A minibinder against 4a-hydroxytetrahydrobiopterin dehydratase

The target is 4a-hydroxytetrahydrobiopterin dehydratase from Gammaproteobacteria. Its site comprises the N-terminal strand, the C-terminal helix and the loop leading into that helix.

Target sequence: MLVKKFTFDDYETALAFTNAVAELAEAEGHHPKLILEWGLVYVSWWTHKINGLHKNDFICAAKTDLLYQS

Starting binder, 86 residues: QSLKEILFERLRNAEGDDILVEASILMINFKSPGESVFIPDDPSVAERYFKIFRRNFRRELKDNKSISYSVELTKDKHIIILLKRN

A model of the two together, with the target as the first chain:
Amino acid sequence: MLVKKFTFDDYETALAFTNAVAELAEAEGHHPKLILEWGLVYVSWWTHKINGLHKNDFICAAKTDLLYQS
Amino acid sequence: QSLKEILFERLRNAEGDDILVEASILMINFKSPGESVFIPDDPSVAERYFKIFRRNFRRELKDNKSISYSVELTKDKHIIILLKRN
């Protein structure tokens, strides 16, 4: 499992980011665990394969970082 | 072809421990500041994975003043990777 915390100034901005990650997940066919809190979003990527991580987990995590930087 | 697409393709073509090598390069080039926690399902590979990440981050960020980083292995076999832009 690959987990990263993203920080925001308020809940509305964190919610918008959460929705953007959900759209990425649908487009990639790979779905993370998402936890939304006030000013915080935790994104966890995971695959059921051996050792719990696959190439797609790292790829989706990187694309999530791009969304945060946009 | 952008650098980001090249790095994605390299990761897609990687096998074995090279997956972690290419993943390290990807994390460094795409980085938003913050802490990433890698939790292997099989704790027995954690130390090997940690050493690969630590070596690769050291190599890629050697003498890079604009990025601070750390790679740590916890007692619970979690790998914590922190990146901060200076």

The binder's first two helices lie against the target helix from Lys55 to Gln69, and its first strand pairs with target Met1 and Val3. All structures and binding outcomes here are predictions, with no experimental measurement behind them.

1. Ile25Leu changes a residue in the binder's second helix that has no steady target contact. Computed binding stays about level, and the starting design is kept. Leucine makes no steady contact either, which probably explains the indifference.

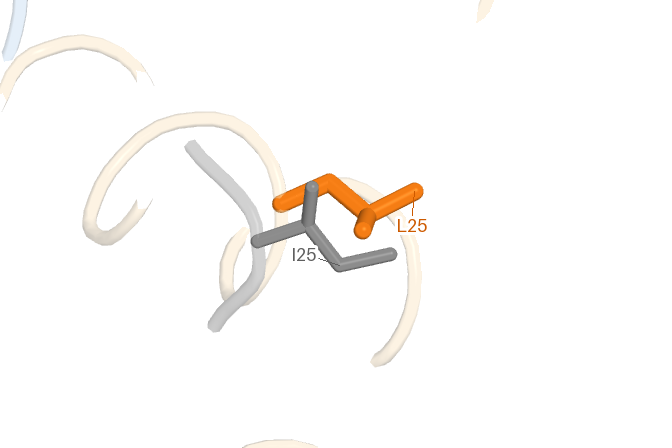
Ile25Leu, with the old side chain gray and the new orange; target residues, blue in other close-ups, are too distant to appear. Throughout, dashed lines are the polar contacts of just the one model drawn; the text goes by what most predictions agree on, which may be fewer bonds.

2. Ser32Val/Ile39Met replaces a loop serine that hydrogen-bonds to target Lys4 and Asp65, and a strand residue paired with target Met1. The modelled interaction gets much weaker, and the binder cannot be placed reliably. Losing the serine hydroxyl is a plausible cause, though either mutation could be responsible.

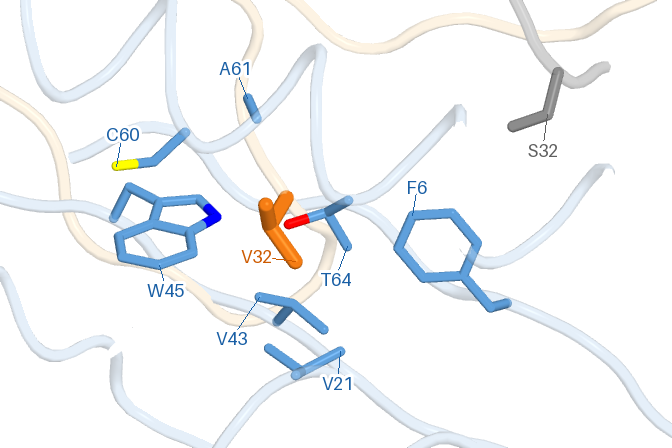
Ser32Val laid onto the earlier pose, with target residues including Phe6, Ala61 and Thr64.

3. In Ala14Ile/Ala23Pro, the first alanine hydrogen-bonds through its backbone to target Lys55, and the second rests against target Phe58. The mutant is predicted to bind far worse, with no dependable arrangement. Proline may disrupt the second helix, but its effect is not isolated.

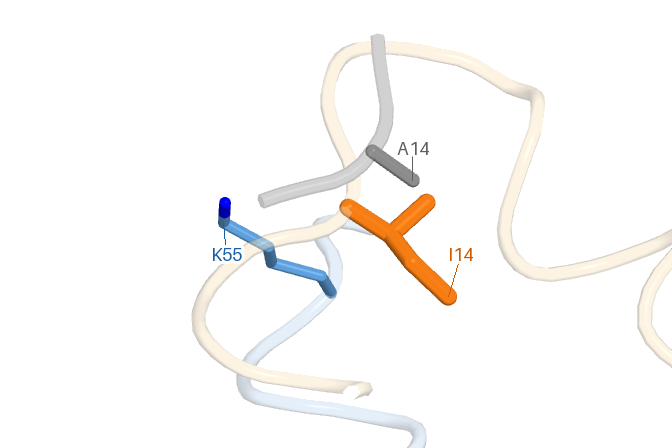
Ala14Ile beside target Lys55.

4. Pro33Trp alters a loop residue that only grazes target Lys4. Computed binding goes down sharply, and the complex becomes uncertain. The loop may need proline's rigidity or lack room for tryptophan.

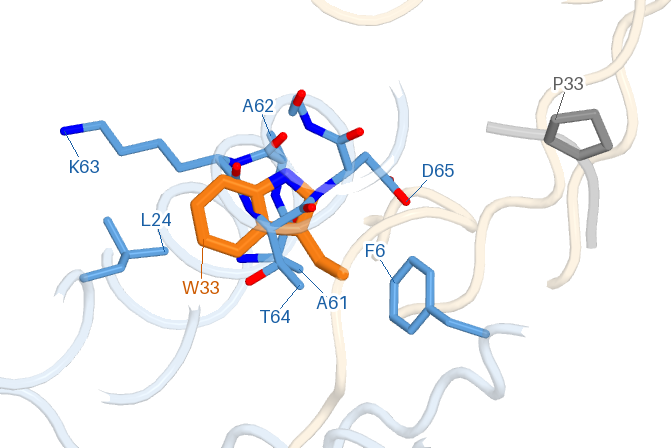
Pro33Trp laid onto the earlier pose, with target residues including Phe6, Asp65 and Leu66.

5. Leu20Val/Ile39Leu exchanges side chains lying against target Phe58 and Met1, respectively. Conservative as both swaps are, the modelled interaction gets far weaker and no clear binding mode emerges. Branching at the beta carbon suits strands better than helices, so either swap may strain the fold.

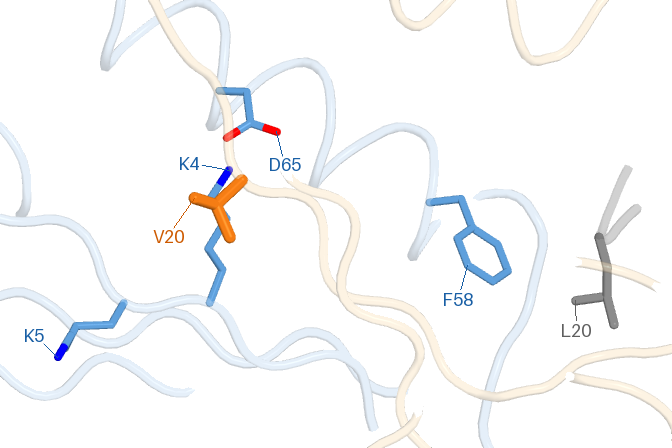
Leu20Val laid onto the earlier pose, with target Lys4, Lys5, Phe58 and Asp65.

6. Asn64Asp adds a charge at a binder loop position without lasting target contact. Predicted binding hardly moves, and the mutation is dropped. The aspartate also stays out of the interface, and extra packing by binder Phe8 and Leu11 brings no evident benefit.

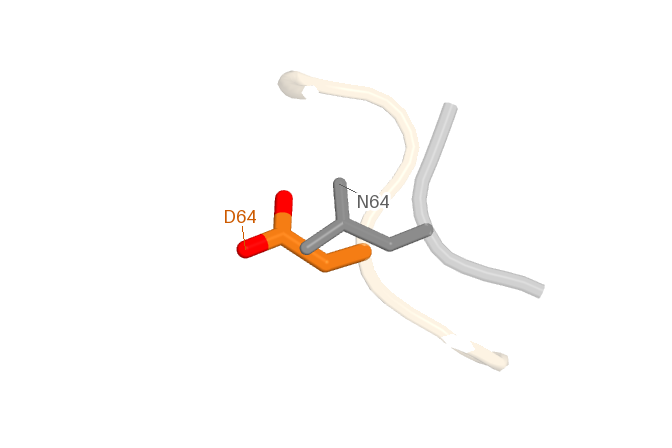
Asn64Asp, with no target residue close enough to draw.

7. Pro33His puts a polar ring in place of the proline at the edge of target Lys4. This mutant is predicted to bind much worse and has no reliable placement. Together with the tryptophan result, this suggests that proline shapes the loop, although only aromatic replacements are tested.

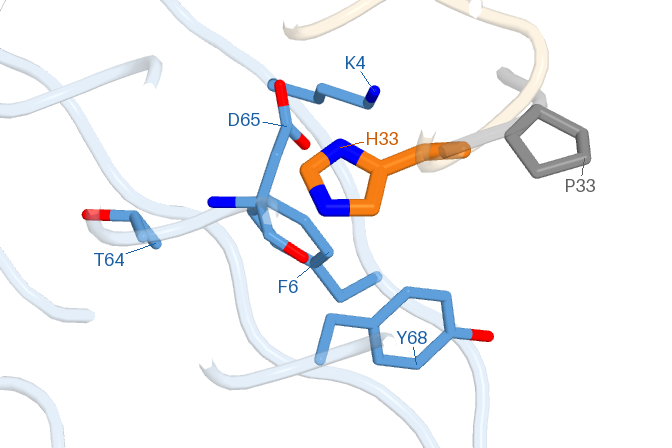
Pro33His laid onto the earlier pose, with target residues including Lys4, Asp65 and Tyr68.

8. Leu26Phe enlarges a second-helix residue that sits against target Ala62. Computed binding goes down. The ring reaches target Leu66 as well as Ala62, but binder Phe30 loses its contact with both, so the added bulk appears to displace a useful neighbor.

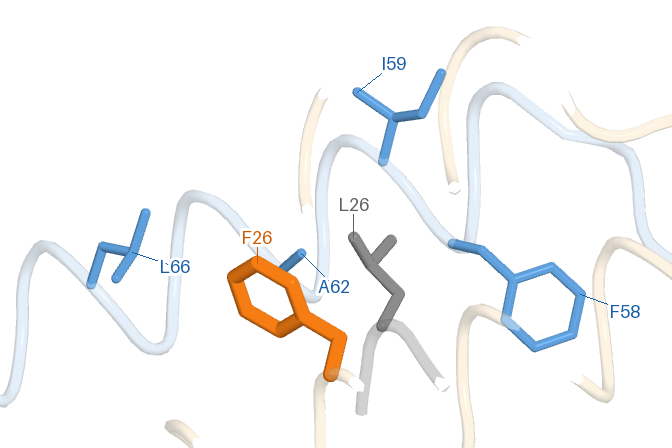
Leu26Phe among target Phe58, Ile59, Ala62 and Leu66.

9. Lys31Glu/Phe38Ser changes a loop lysine whose backbone hydrogen-bonds to target Gln69, and a strand phenylalanine covering target Leu53 and Phe58. The modelled interaction gets much weaker, leaving no trustworthy complex. Removing the ring from a hydrophobic patch is a likely cause, though the charge reversal may contribute.

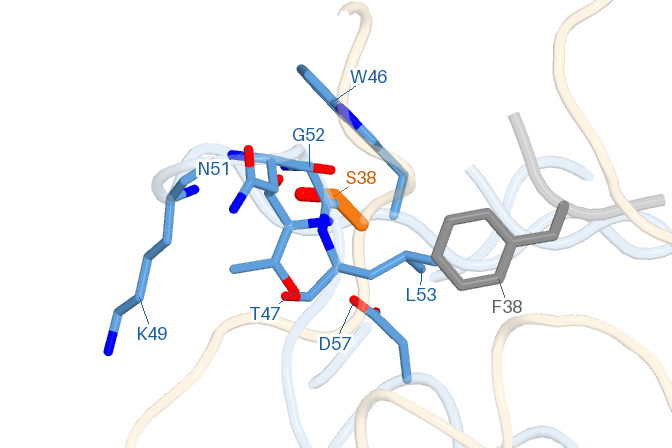
Phe38Ser laid onto the earlier pose, with target residues including Asn51, Gly52 and Leu53.

10. Asp17Glu lengthens an acidic residue of the second helix that has no steady hold on the target. Computed binding goes up, making this the best design so far. Glutamate just reaches target Leu53, while binder Leu11 gains contact with target Phe58 and binder Asp41 leaves target Gly52. These small shifts do not clearly explain the gain.

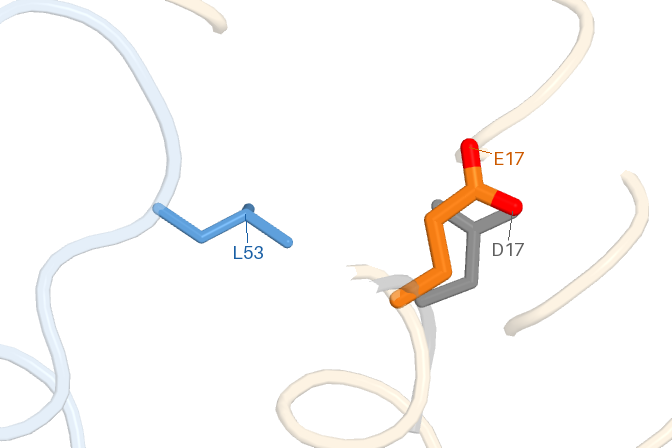
Asp17Glu beside target Leu53.

11. With Glu17 carried forward, Lys4Asp reverses a charge in the binder's first helix, where the lysine lies against target Leu66. Predicted binding is about the same, so lysine stays. Aspartate only brushes Leu66, while binder Leu20 picks up target Phe58. The lysine's packing is probably minor or compensated.

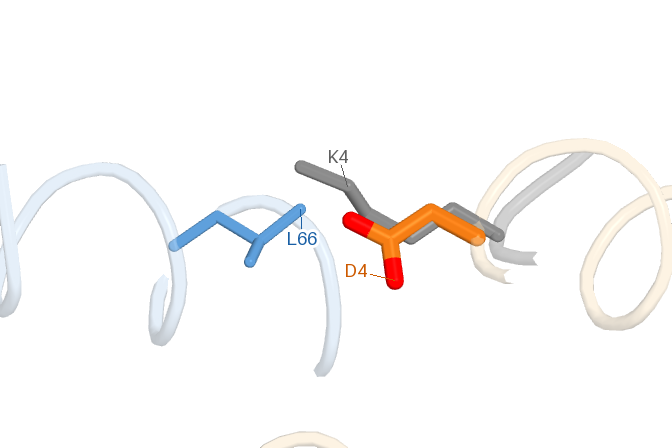
Binder Lys4Asp beside target Leu66.

12. Val37Glu alters the strand residue whose backbone pairs with target Val3. The mutant is predicted to bind far worse, and its position on the target is unresolved. Glutamate can form the same backbone bonds, so valine's strand preference or hydrophobicity is probably what matters.

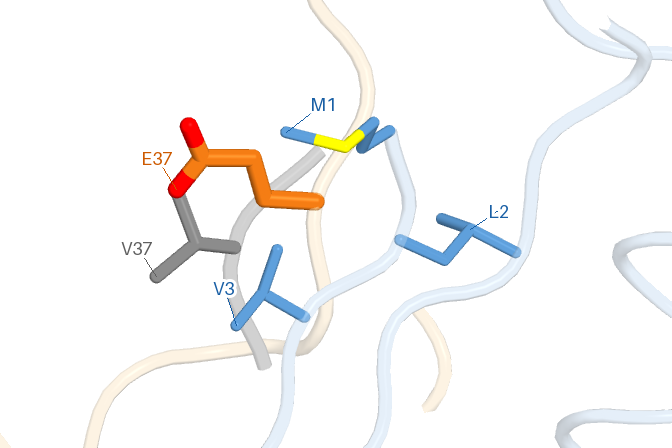
Val37Glu with target Met1, Leu2 and Val3.

13. Leu20Pro/Lys31Glu replaces a leucine now resting on target Leu53 and a lysine now only skirting target Lys4, Asp65 and Gln69. Computed binding goes down steeply. Glu31 forms a salt bridge with target Lys4 but also presses against the like-charged Asp65. Pro20 makes no steady contact, and binder Met27, Phe38 and Tyr49 each lose packing. Helix distortion and charge repulsion could both contribute.

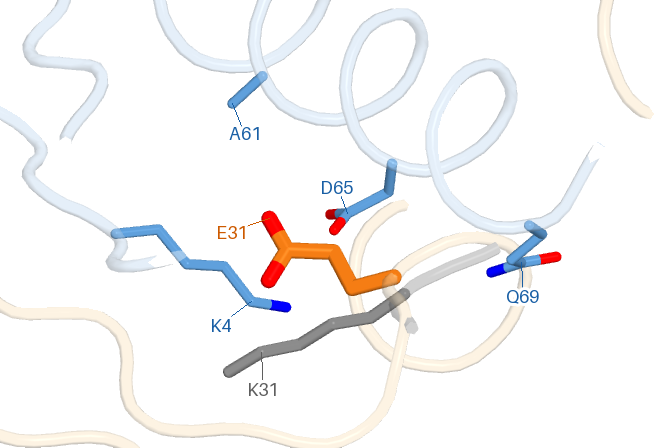
Lys31Glu with target Lys4, Ala61, Asp65 and Gln69.

14. Lys31Gly removes the same lysine side chain from beside target Lys4, Asp65 and Gln69. The modelled interaction gets much stronger, and this becomes the best design so far. Glycine has only glancing contact with Asp65 and Gln69, but binder Phe8 gains target Leu66 and binder Leu20 gains target Phe58. Glycine may let the loop turn more easily, or relieve repulsion from target Lys4.

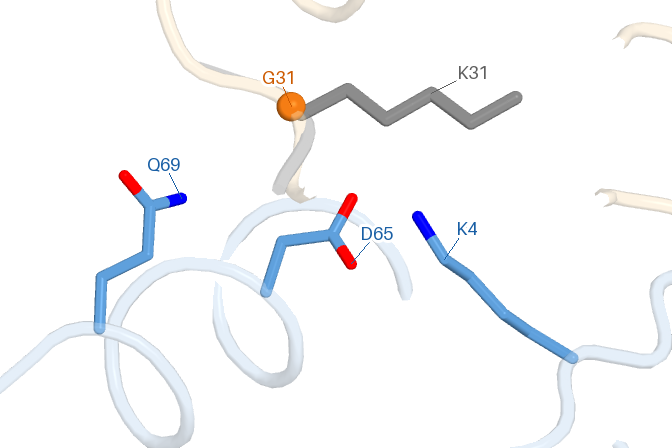
Lys31Gly with target Lys4, Asp65 and Gln69.

15. Val37Glu is now tried with Gly31 in place, again changing the backbone partner of target Val3. Computed binding goes far down, with no well-defined complex. The altered loop apparently does not make glutamate acceptable in this strand.

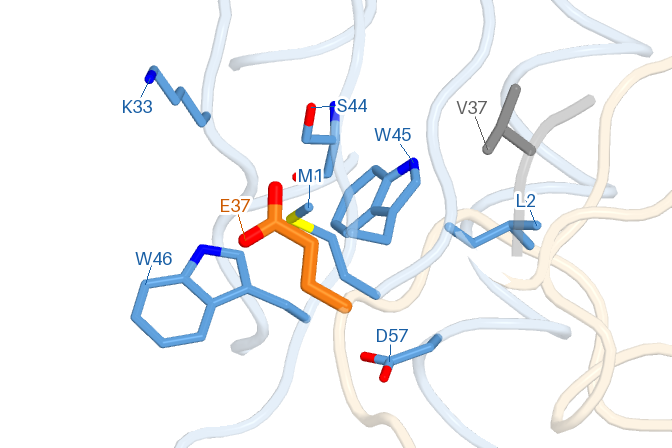
Val37Glu laid onto the earlier pose, with target residues including Met1, Leu2 and Trp45.

16. Asn13Asp/Val37Ala changes a first-helix residue in faint contact with target Lys55 and shortens the valine paired with target Val3. The mutant is predicted to bind much worse, and its contacts cannot be assigned. Alanine, like glutamate, favors strands less than valine does, which offers a common explanation, although Asp13 may share the blame.

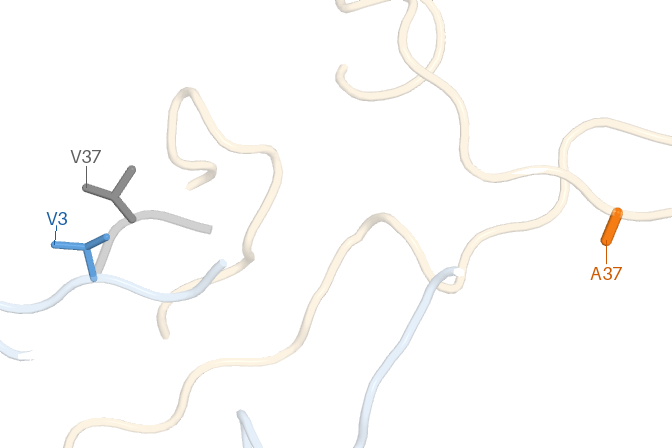
Val37Ala laid onto the earlier pose, with target Val3.

17. Ser32Thr/Ser36Tyr replaces two serines. The first hydrogen-bonds to target Lys4 and Asp65 and touches target Tyr68, while the second hardly reaches target Val3 and Lys4. Computed binding goes up, and both mutations join the best design so far. Thr32 keeps its partners and adds hydrogen bonds to target Asp65 and Gln69. Tyr36 lies against target Leu2 and Lys4 and hydrogen-bonds to Lys4 and Asp65. This network across the target's strand and helix probably explains the gain, but neither mutation can be credited alone.

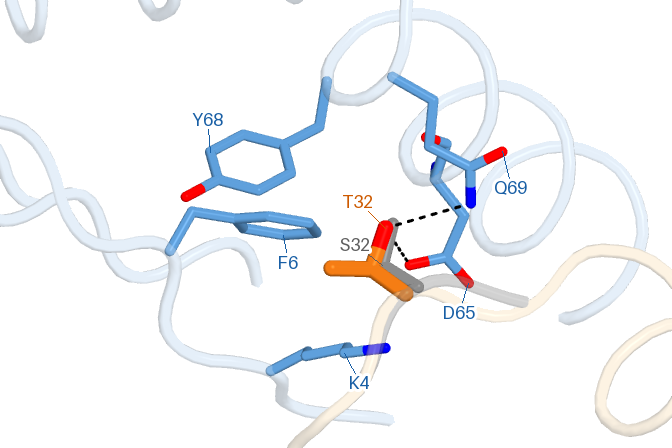
Ser32Thr with target Lys4, Phe6, Asp65, Tyr68 and Gln69.

18. Met27Tyr places a ring in the second helix, where methionine touches target Phe58. The modelled interaction is essentially unchanged, and methionine is retained. Tyrosine adds contacts with target Leu2 and Ala62 and a hydrogen bond to the Phe58 backbone. However, binder Phe30 leaves target Leu66 and binder Thr32 loses some hydrogen bonding to target Asp65, so gains and losses may cancel.

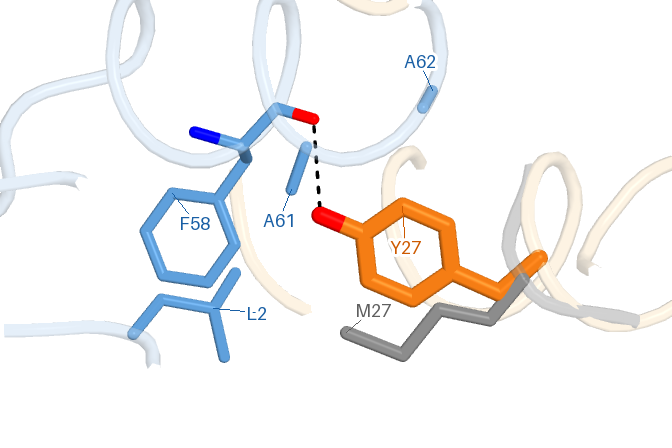
Met27Tyr with target Leu2, Phe58, Ala61 and Ala62.

The best design overall is mutant 17, carrying Asp17Glu/Lys31Gly/Ser32Thr/Ser36Tyr. It is predicted to bind far better than the starting design, and its interface is modelled with confidence.

Final sequence: QSLKEILFERLRNAEGEDILVEASILMINFGTPGEYVFIPDDPSVAERYFKIFRRNFRRELKDNKSISYSVELTKDKHIIILLKRN

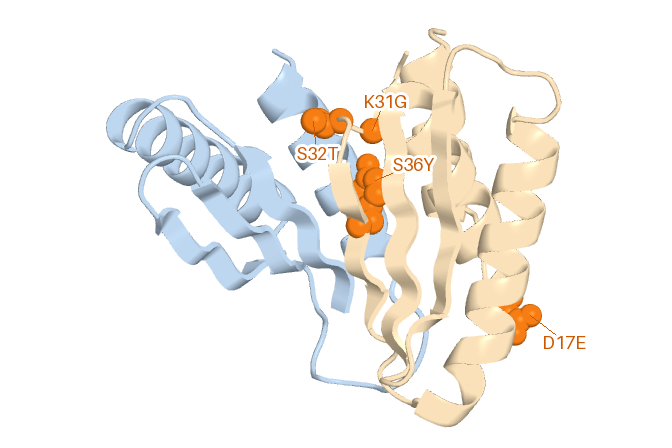
The final complex, with the target pale blue, the binder pale orange and the changed side chains as orange spheres.

Against this target, the predictions favor a hydrophobic face joined to a paired strand. Binder Phe8, Leu11, Ile19, Leu20, Ala23, Leu26, Met27, Phe30 and Phe38 cover target Leu53, Phe58, Ile59, Ala62 and Leu66. Binder Val37 and Ile39, both beta-branched and nonpolar, pair with target Val3 and Met1. At the polar end of the site, around target Lys4, Asp65 and Gln69, the favored binder has glycine at 31, proline at 33, and the hydroxyl-bearing pair Thr32 and Tyr36. Glutamate is preferred to aspartate at binder position 17, for unclear reasons.

The predictions argue against glutamate at binder position 37, aromatic residues at 33 and phenylalanine at 26. Helical prolines and loss of the Ser32 hydroxyl or Phe38 ring also look risky, though that evidence comes only from double mutants. Larger side chains offer no computed advantage here when their new contacts come at their neighbors' expense.